Scientist: What surface does this nanobody cover on protein yciN from Providencia?

Colleague: A patch made of a loop, the helix that follows it and part of a strand. It mixes nonpolar side chains with exposed backbone and lysines. The structures and binding effects we discuss all come from computation, not measurement.

Scientist: The target sequence is MQDNIQYITKDKLIEKANKIIQEHDDFIHGMFVDSVEQHRDTLVFKGEFFLDANGIPTTKSTAAFNMYKHLSHILSAQFHLK

The starting nanobody is QVQLVETGGGLVQAGGSLRLSCAASGNTFSLVFMGWYRQAPGKQRELVAAINYDGLTYYADSVQGRFTISRDNAKNAVYLQMNSLTPEDTAVYFCNASRPNPDDDEHLETYWGQGTQVTVSS

A model of the two together, with the target as the first chain:
Amino acid sequence: MQDNIQYITKDKLIEKANKIIQEHDDFIHGMFVDSVEQHRDTLVFKGEFFLDANGIPTTKSTAAFNMYKHLSHILSAQFHLK
Amino acid sequence: QVQLVETGGGLVQAGGSLRLSCAASGNTFSLVFMGWYRQAPGKQRELVAAINYDGLTYYADSVQGRFTISRDNAKNAVYLQMNSLTPEDTAVYFCNASRPNPDDDEHLETYWGQGTQVTVSS
């Protein structure tokens, strides 16, 4: 099937991802992504993980992973890294 | 209560590999994060890698590309494949697991293993 995929630079994709995060109902202050990698047809986003002072994940860490999974689902359907 | 038991530590030469295993037993419902921490003498314990129930991963910058975390949800087990080891990886490695705490909406309920020593010789 013909792909409807747009090729995009890493920096521009990170900018789009962070705009989606900031506008999402589940946004938490301080949530952001700062990297993305292409794994076959899937984009994998990474960003703030919300570790506490002792390096332990918090309930915000769960929200962050859920958001980054959401980004992967919606953006992998539209974009591929150059 | 959750009991965590680590295996797989030991002595290895630089450039070598080890695989750590950790099994959780007891009340293992809703372990949303499992992971590995390490502590070298005189240093603070640091997160090495974490993995959530869906398989999403986080790695410390110092181990990215060399270490791979995975989990088997049916066995309540987490693994750490460590490749290209250097003496700076020498530490006690601790298994960790976390789940929601119904009495604390900010912090997870967290459990620790007793640790397994990894020593990388030059």

Numbering runs sequentially along each chain, with no antibody scheme, and each step is compared with the baseline, the best design so far. Take the binder's Glu106→Arg, in CDR3. The glutamate's backbone hydrogen-bonds to target Thr59. Does binding get worse or better?

Colleague: Worse, the prediction says. The variant has no reliable placement on the target. Arginine keeps the same backbone groups, so those bonds don't explain the loss, though reversing the charge might disturb the loop.

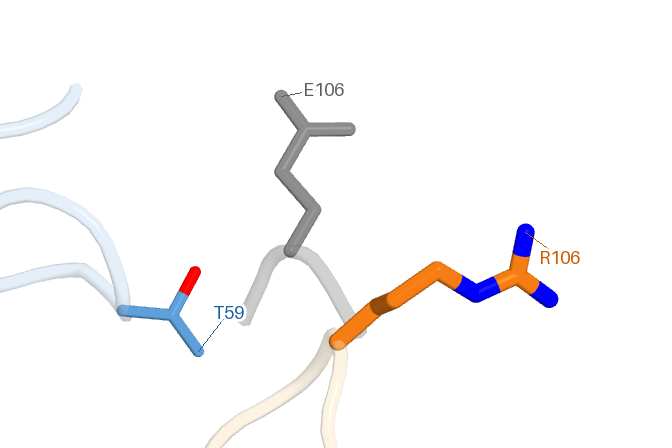
Glu106→Arg overlaid on the earlier design's pose near target Thr59, with the old side chain gray, the new one orange and target residues blue. These views use one predicted model apiece and draw its polar contacts as dashes; the text follows the consensus of the predictions, so the two can differ.

Scientist: Leu108, also in CDR3, rests against target Pro57, Thr58 and Thr59. What does Leu108→Thr do to predicted binding?

Colleague: Decline. How this variant sits is uncertain, but threonine is shorter and more polar, and probably covers that stretch less well.

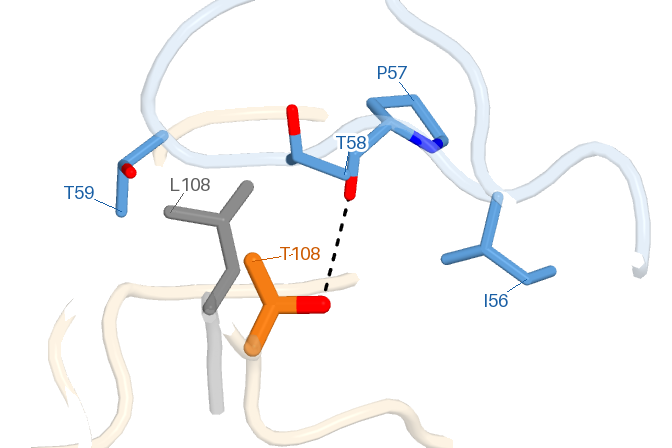
Leu108→Thr beside target Ile56, Pro57, Thr58 and Thr59.

Scientist: In CDR1, Phe33 lies against target Phe49, Pro57, Ser61 and Phe65. What is the impact of Phe33→Tyr?

Colleague: Predicted binding strength decreases, and the modelled arrangement is doubtful. Tyrosine adds only a hydroxyl, which suggests this largely nonpolar site has little room for it or no hydrogen-bond partner.

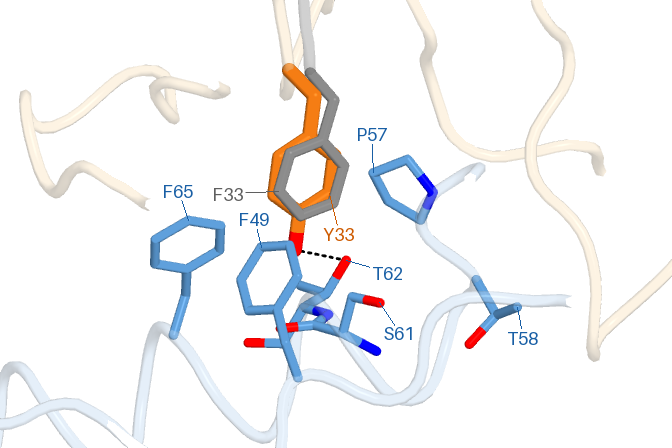
Phe33→Tyr among target Phe49, Pro57, Ser61 and Phe65.

Scientist: Is Leu108→Val worse or better? It replaces the leucine covering target Pro57, Thr58 and Thr59.

Colleague: Most likely worse, by the prediction, with no dependable picture of the contacts. Valine is nonpolar, so polarity alone can't explain both losses here. Like threonine, it is short and branches near the backbone, so leucine's reach may be what counts.

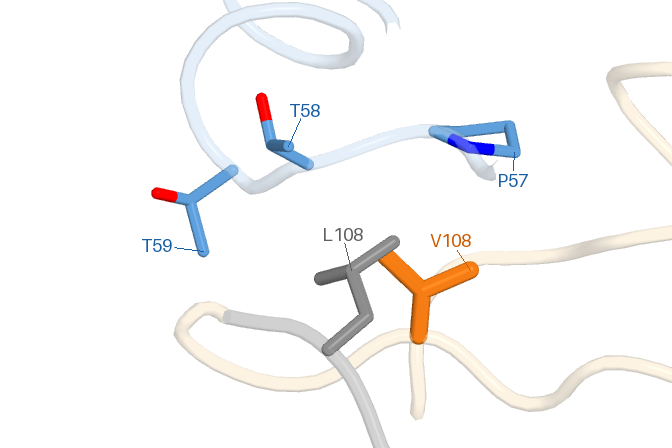
Leu108→Val beside target Pro57, Thr58 and Thr59.

Scientist: Glu106→Gln changes the residue whose backbone bonds to target Thr59. A verdict on the expected effect?

Colleague: Decline. The binding geometry is again unresolved. Glutamine is about the same size but neutral, so the negative charge may matter, although the contacts show no partner for it.

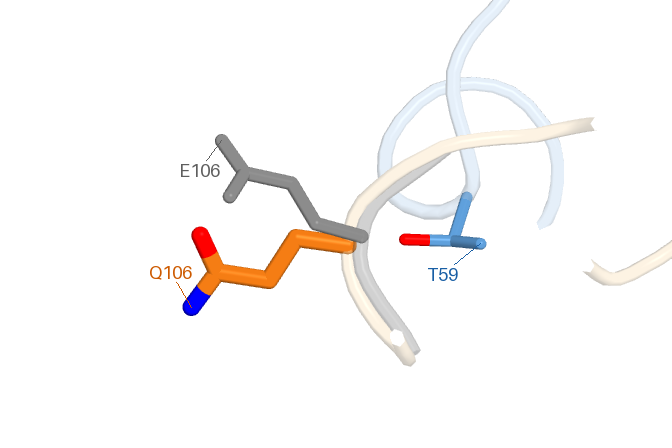
Glu106→Gln near target Thr59.

Scientist: Thr57, in the binder's CDR2, only grazes target Lys46 and Phe65. How does Thr57→Leu affect binding?

Colleague: Computed binding weakens, and no trustworthy complex emerges. Such light contacts explain little. Threonine may suit the local backbone shape, or the polar surroundings of the lysine.

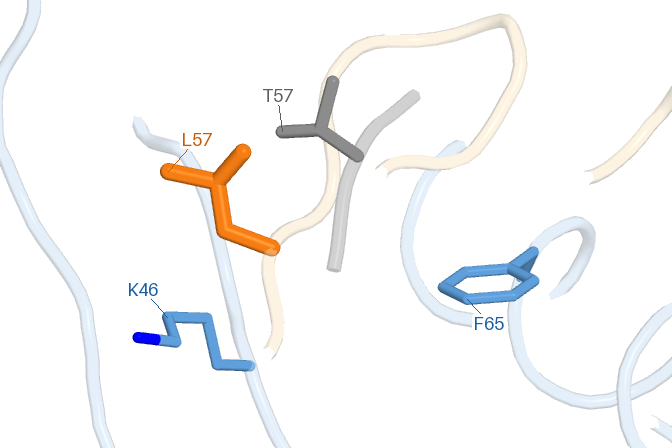
Thr57→Leu near target Lys46 and Phe65.

Scientist: Phe33→Gln replaces the ring lying against target Phe49, Pro57, Ser61 and Phe65. Worse or better?

Colleague: Much worse, according to the prediction, and the variant can't be positioned with confidence. A flexible, polar side chain presumably can't replace a broad aromatic face between a proline and two phenylalanines.

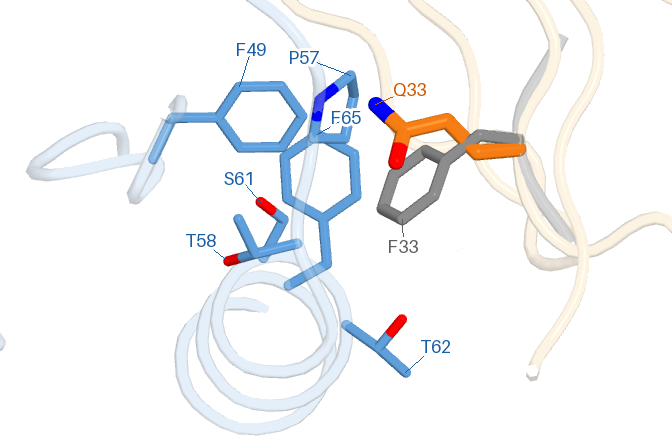
Phe33→Gln overlaid on the earlier design's pose, among target Phe49, Pro57, Ser61 and Phe65.

Scientist: The binder's Asn52, in CDR2, touches target Phe65. Sum up the prediction for Asn52→Lys.

Colleague: A decline. Its contacts remain uncertain. Lysine is long and positive, so it could crowd the helix or be repelled by target Lys69 nearby.

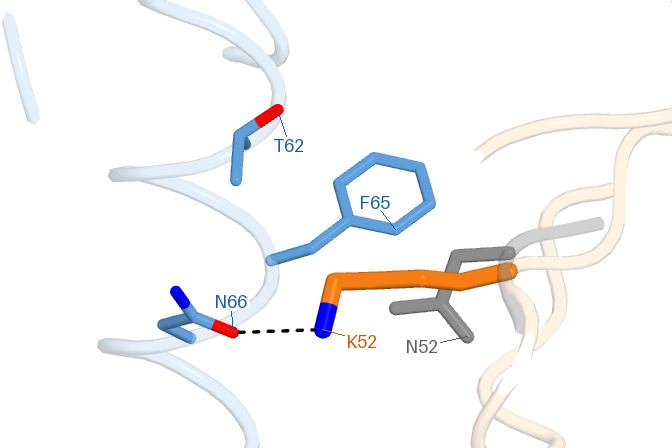
Asn52→Lys facing target Thr62, Phe65 and Asn66.

Scientist: Asp54, in the same binder loop, forms a salt bridge with target Lys69. What does Asp54→Gln do?

Colleague: Predicted binding strength drops, with no convincing fit to inspect. A neutral amide can hydrogen-bond but cannot form a salt bridge, so the lost charge pairing is the likely cause.

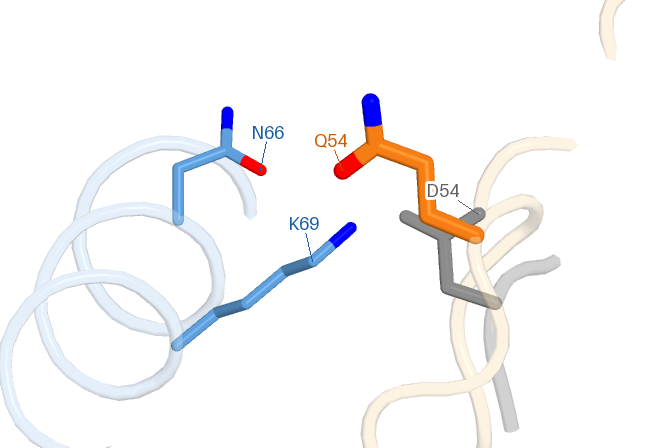
Asp54→Gln near target Asn66 and Lys69.

Scientist: What about Phe33→Pro, in place of the ring contacting target Phe49, Pro57, Ser61 and Phe65? Does it help or hurt?

Colleague: It is predicted to hurt badly, and where the variant sits is unclear. Proline offers much less surface and restricts the backbone. Tyrosine costs less than glutamine or proline, which suggests the aromatic ring matters most here.

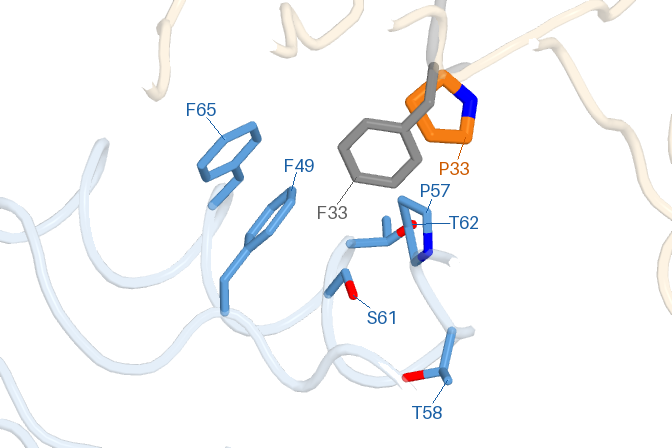
Phe33→Pro overlaid on the earlier design's pose, among target Phe49, Pro57, Ser61 and Phe65.

Scientist: Thr110, in CDR3, just brushes target Ile56. Briefly, what is expected of Thr110→Gln?

Colleague: A large improvement, and this becomes the baseline. Gln110 packs against target Ile56, and the binder's Asp54 adds packing with target Lys69. The longer side chain probably reaches a surface that threonine falls short of, with its carbons against the isoleucine and its amide free to stay hydrated.

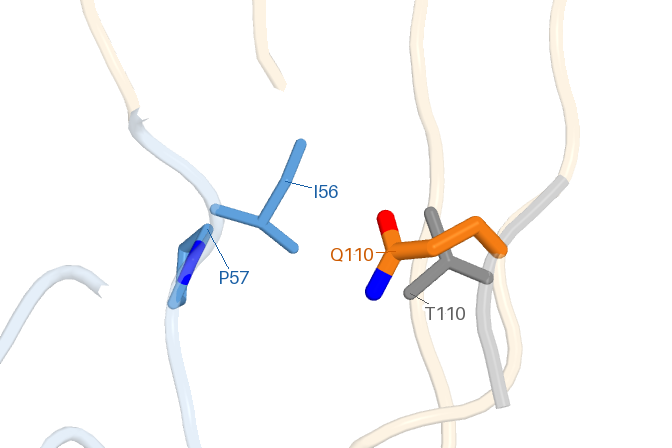
Thr110→Gln beside target Ile56 and Pro57.

Scientist: With Gln110 in place, what is the effect of Glu106→Ser, at the residue whose backbone bonds to target Thr59?

Colleague: Predicted binding falls sharply, and the complex can't be modelled reliably. Arginine, glutamine and serine all remove the negative charge, so glutamate may help organize CDR3 or attract the target from a distance. The backbone contacts alone don't account for it.

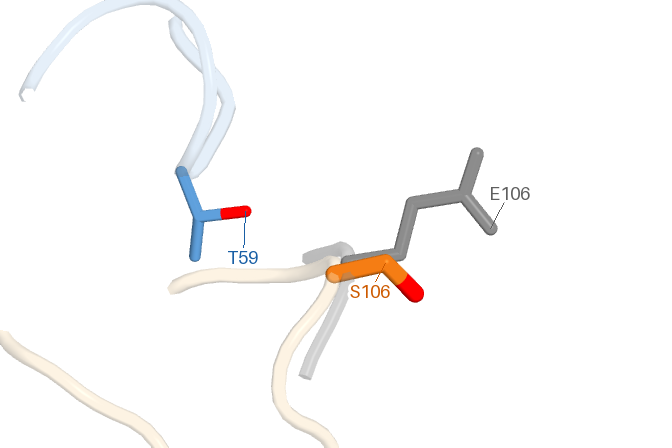
Glu106→Ser near target Thr59.

Scientist: In this baseline, the binder's Tyr58 in CDR2 lies against target Phe49 and Leu51. Is Tyr58→Ile worse or better?

Colleague: Better, the prediction says, so Ile58 joins Gln110 in the baseline. It keeps both contacts and also touches target Phe65, while the backbone of binder Thr57 gains a hydrogen bond to target Lys46. There are losses too: binder Phe33 and Ala50 come away from target Phe49, and binder Leu47 from target Leu51. A compact hydrophobic side chain may let CDR2 settle more snugly, outweighing them.

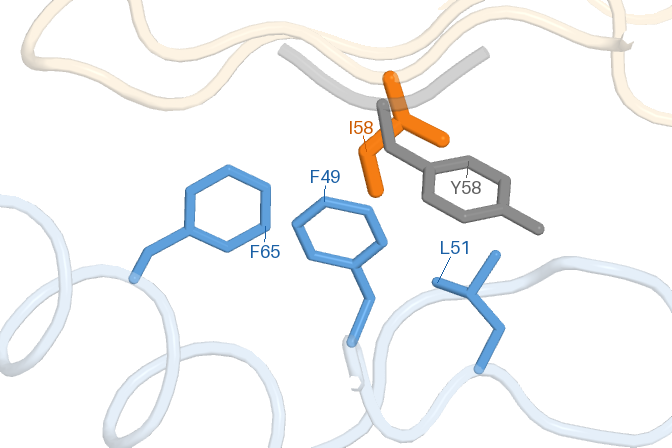
Tyr58→Ile against target Phe49, Leu51 and Phe65.

Scientist: Now Asn52→Asp, where the binder's asparagine touches target Phe65. Your prediction?

Colleague: Improvement, and we carry it forward. Asp52 stays against target Phe65 and adds a salt bridge with target Lys69, although binder Leu56 loses contact with target Tyr68. Aspartate has nearly the shape of asparagine, so the charge is the likely benefit. That also fits the predicted loss with lysine here.

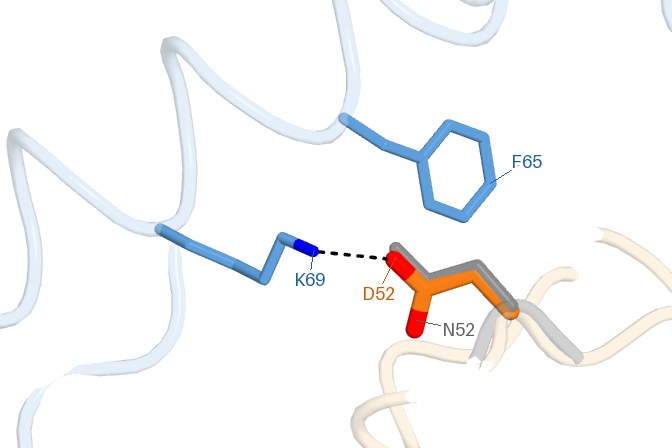
Asn52→Asp beside target Phe65 and Lys69.

Scientist: The binder's Ile58 sits against target Phe49, Leu51 and Phe65. How does Ile58→Leu change binding strength?

Colleague: It is essentially unaffected in the prediction, so the baseline keeps isoleucine. Leucine touches the same residues. This patch seems to accept either branching pattern in a nonpolar side chain of that size.

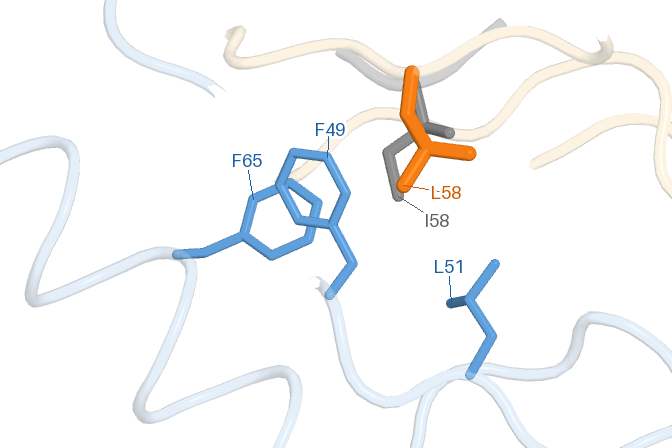
Ile58→Leu against target Phe49, Leu51 and Phe65.

Scientist: The binder's Asp52 touches target Phe65 and pairs with target Lys69. Is Asp52→Thr worse or better?

Colleague: Worse, going by the prediction. Threonine keeps the contact with target Phe65 but loses the salt bridge, which suggests that a small polar group is no substitute for the charge.

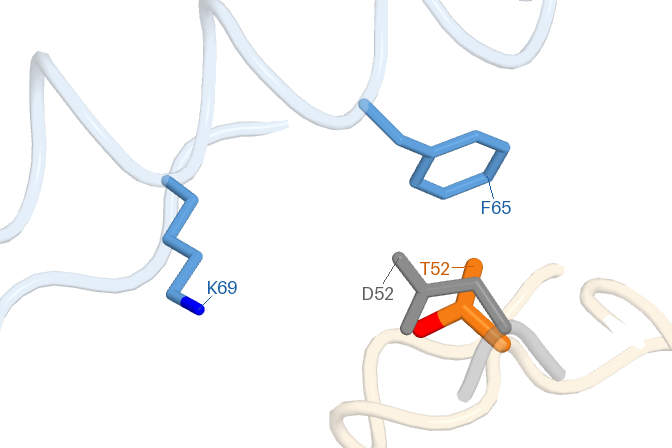
Asp52→Thr beside target Phe65 and Lys69.

Scientist: Gln110 rests on target Ile56. In short, what change in binding is expected from Gln110→Arg?

Colleague: Next to none, and glutamine stays. Arginine keeps the contact with target Ile56, hydrogen-bonds to the backbone of target Pro57, and forms a salt bridge with the target's own Asp52, a different residue from the binder's. Binder Leu108 also gains contact with target Thr59. The cost of dehydrating and immobilizing a long charged side chain may cancel these additions.

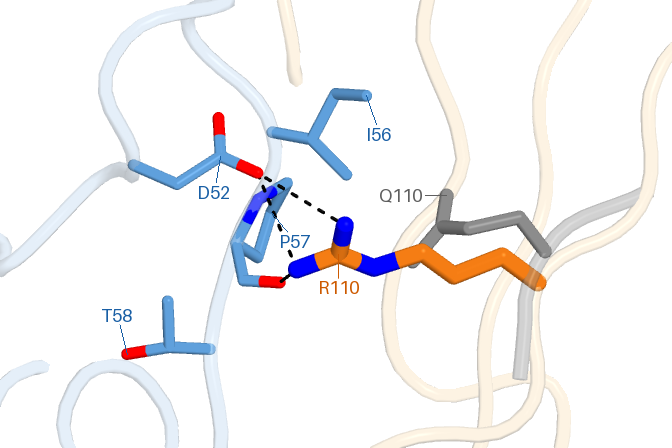
Gln110→Arg near target Asp52, Ile56, Pro57 and Thr58.

Scientist: And the impact of Asp52→Ile, replacing the binder aspartate that touches target Phe65 and bridges to target Lys69?

Colleague: Predicted binding strength decreases greatly. Isoleucine still meets target Phe65, and binder Leu108 gains contact with target Thr59, but the salt bridge is gone. Putting a bulkier, nonpolar group beside the charged lysine may explain why it costs more than threonine.

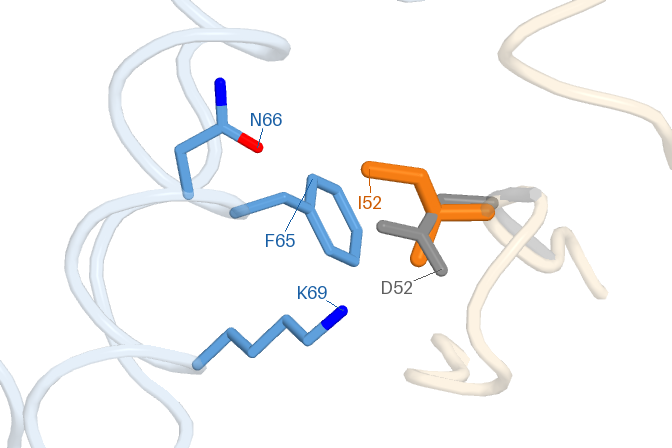
Asp52→Ile facing target Phe65, Asn66 and Lys69.

Scientist: Which design comes out best overall?

Colleague: The one with the mutations Thr110→Gln, Tyr58→Ile and Asn52→Asp. It is predicted to bind far better than the start, and its interface is modelled with confidence.

Its sequence is QVQLVETGGGLVQAGGSLRLSCAASGNTFSLVFMGWYRQAPGKQRELVAAIDYDGLTIYADSVQGRFTISRDNAKNAVYLQMNSLTPEDTAVYFCNASRPNPDDDEHLEQYWGQGTQVTVSS

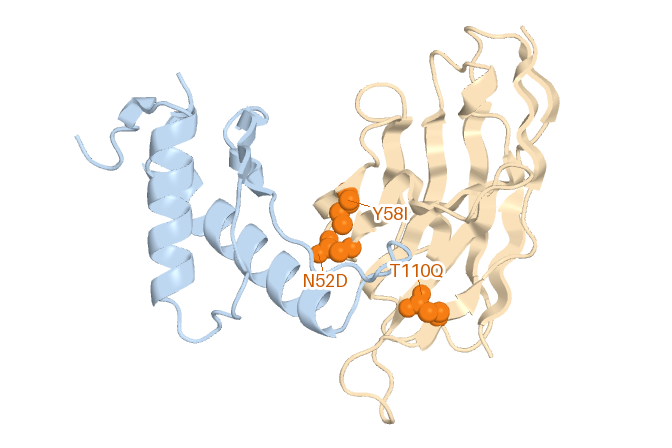
The whole final complex, with the target pale blue, the binder pale orange and the side chains that differ from the start as orange spheres.

Scientist: So what does this target want from a binder?

Colleague: The predictions favor nonpolar packing around target Phe65, with negative charge beside it. On the binder, that means phenylalanine at 33, against target Pro57, Ser61, Thr62 and Phe65, and isoleucine or leucine at 58, against target Phe49, Leu51 and Phe65. Aspartates at 52 and 54 both pair with target Lys69, and threonine at 57 hydrogen-bonds to target Lys46.

In CDR3, they favor leucine at 108 over target Pro57 and Thr58, and a long side chain, glutamine or arginine, at 110 to reach target Ile56. Glutamate is preferred at 106, even though its bonds to target Thr59 come from the backbone. The binder's framework residues Tyr37 and Trp112 also pack against target Ile56, but no step tests them.

Scientist: And what should a designer avoid?

Colleague: The predictions argue against removing or hydroxylating the binder's ring at 33, shortening 108, putting leucine at 57, or giving up the acids at 52, 54 and 106. They also caution against judging by contacts alone: arginine at 110 adds bonds with no predicted gain, while isoleucine at 58 improves predicted binding despite contacts lost elsewhere.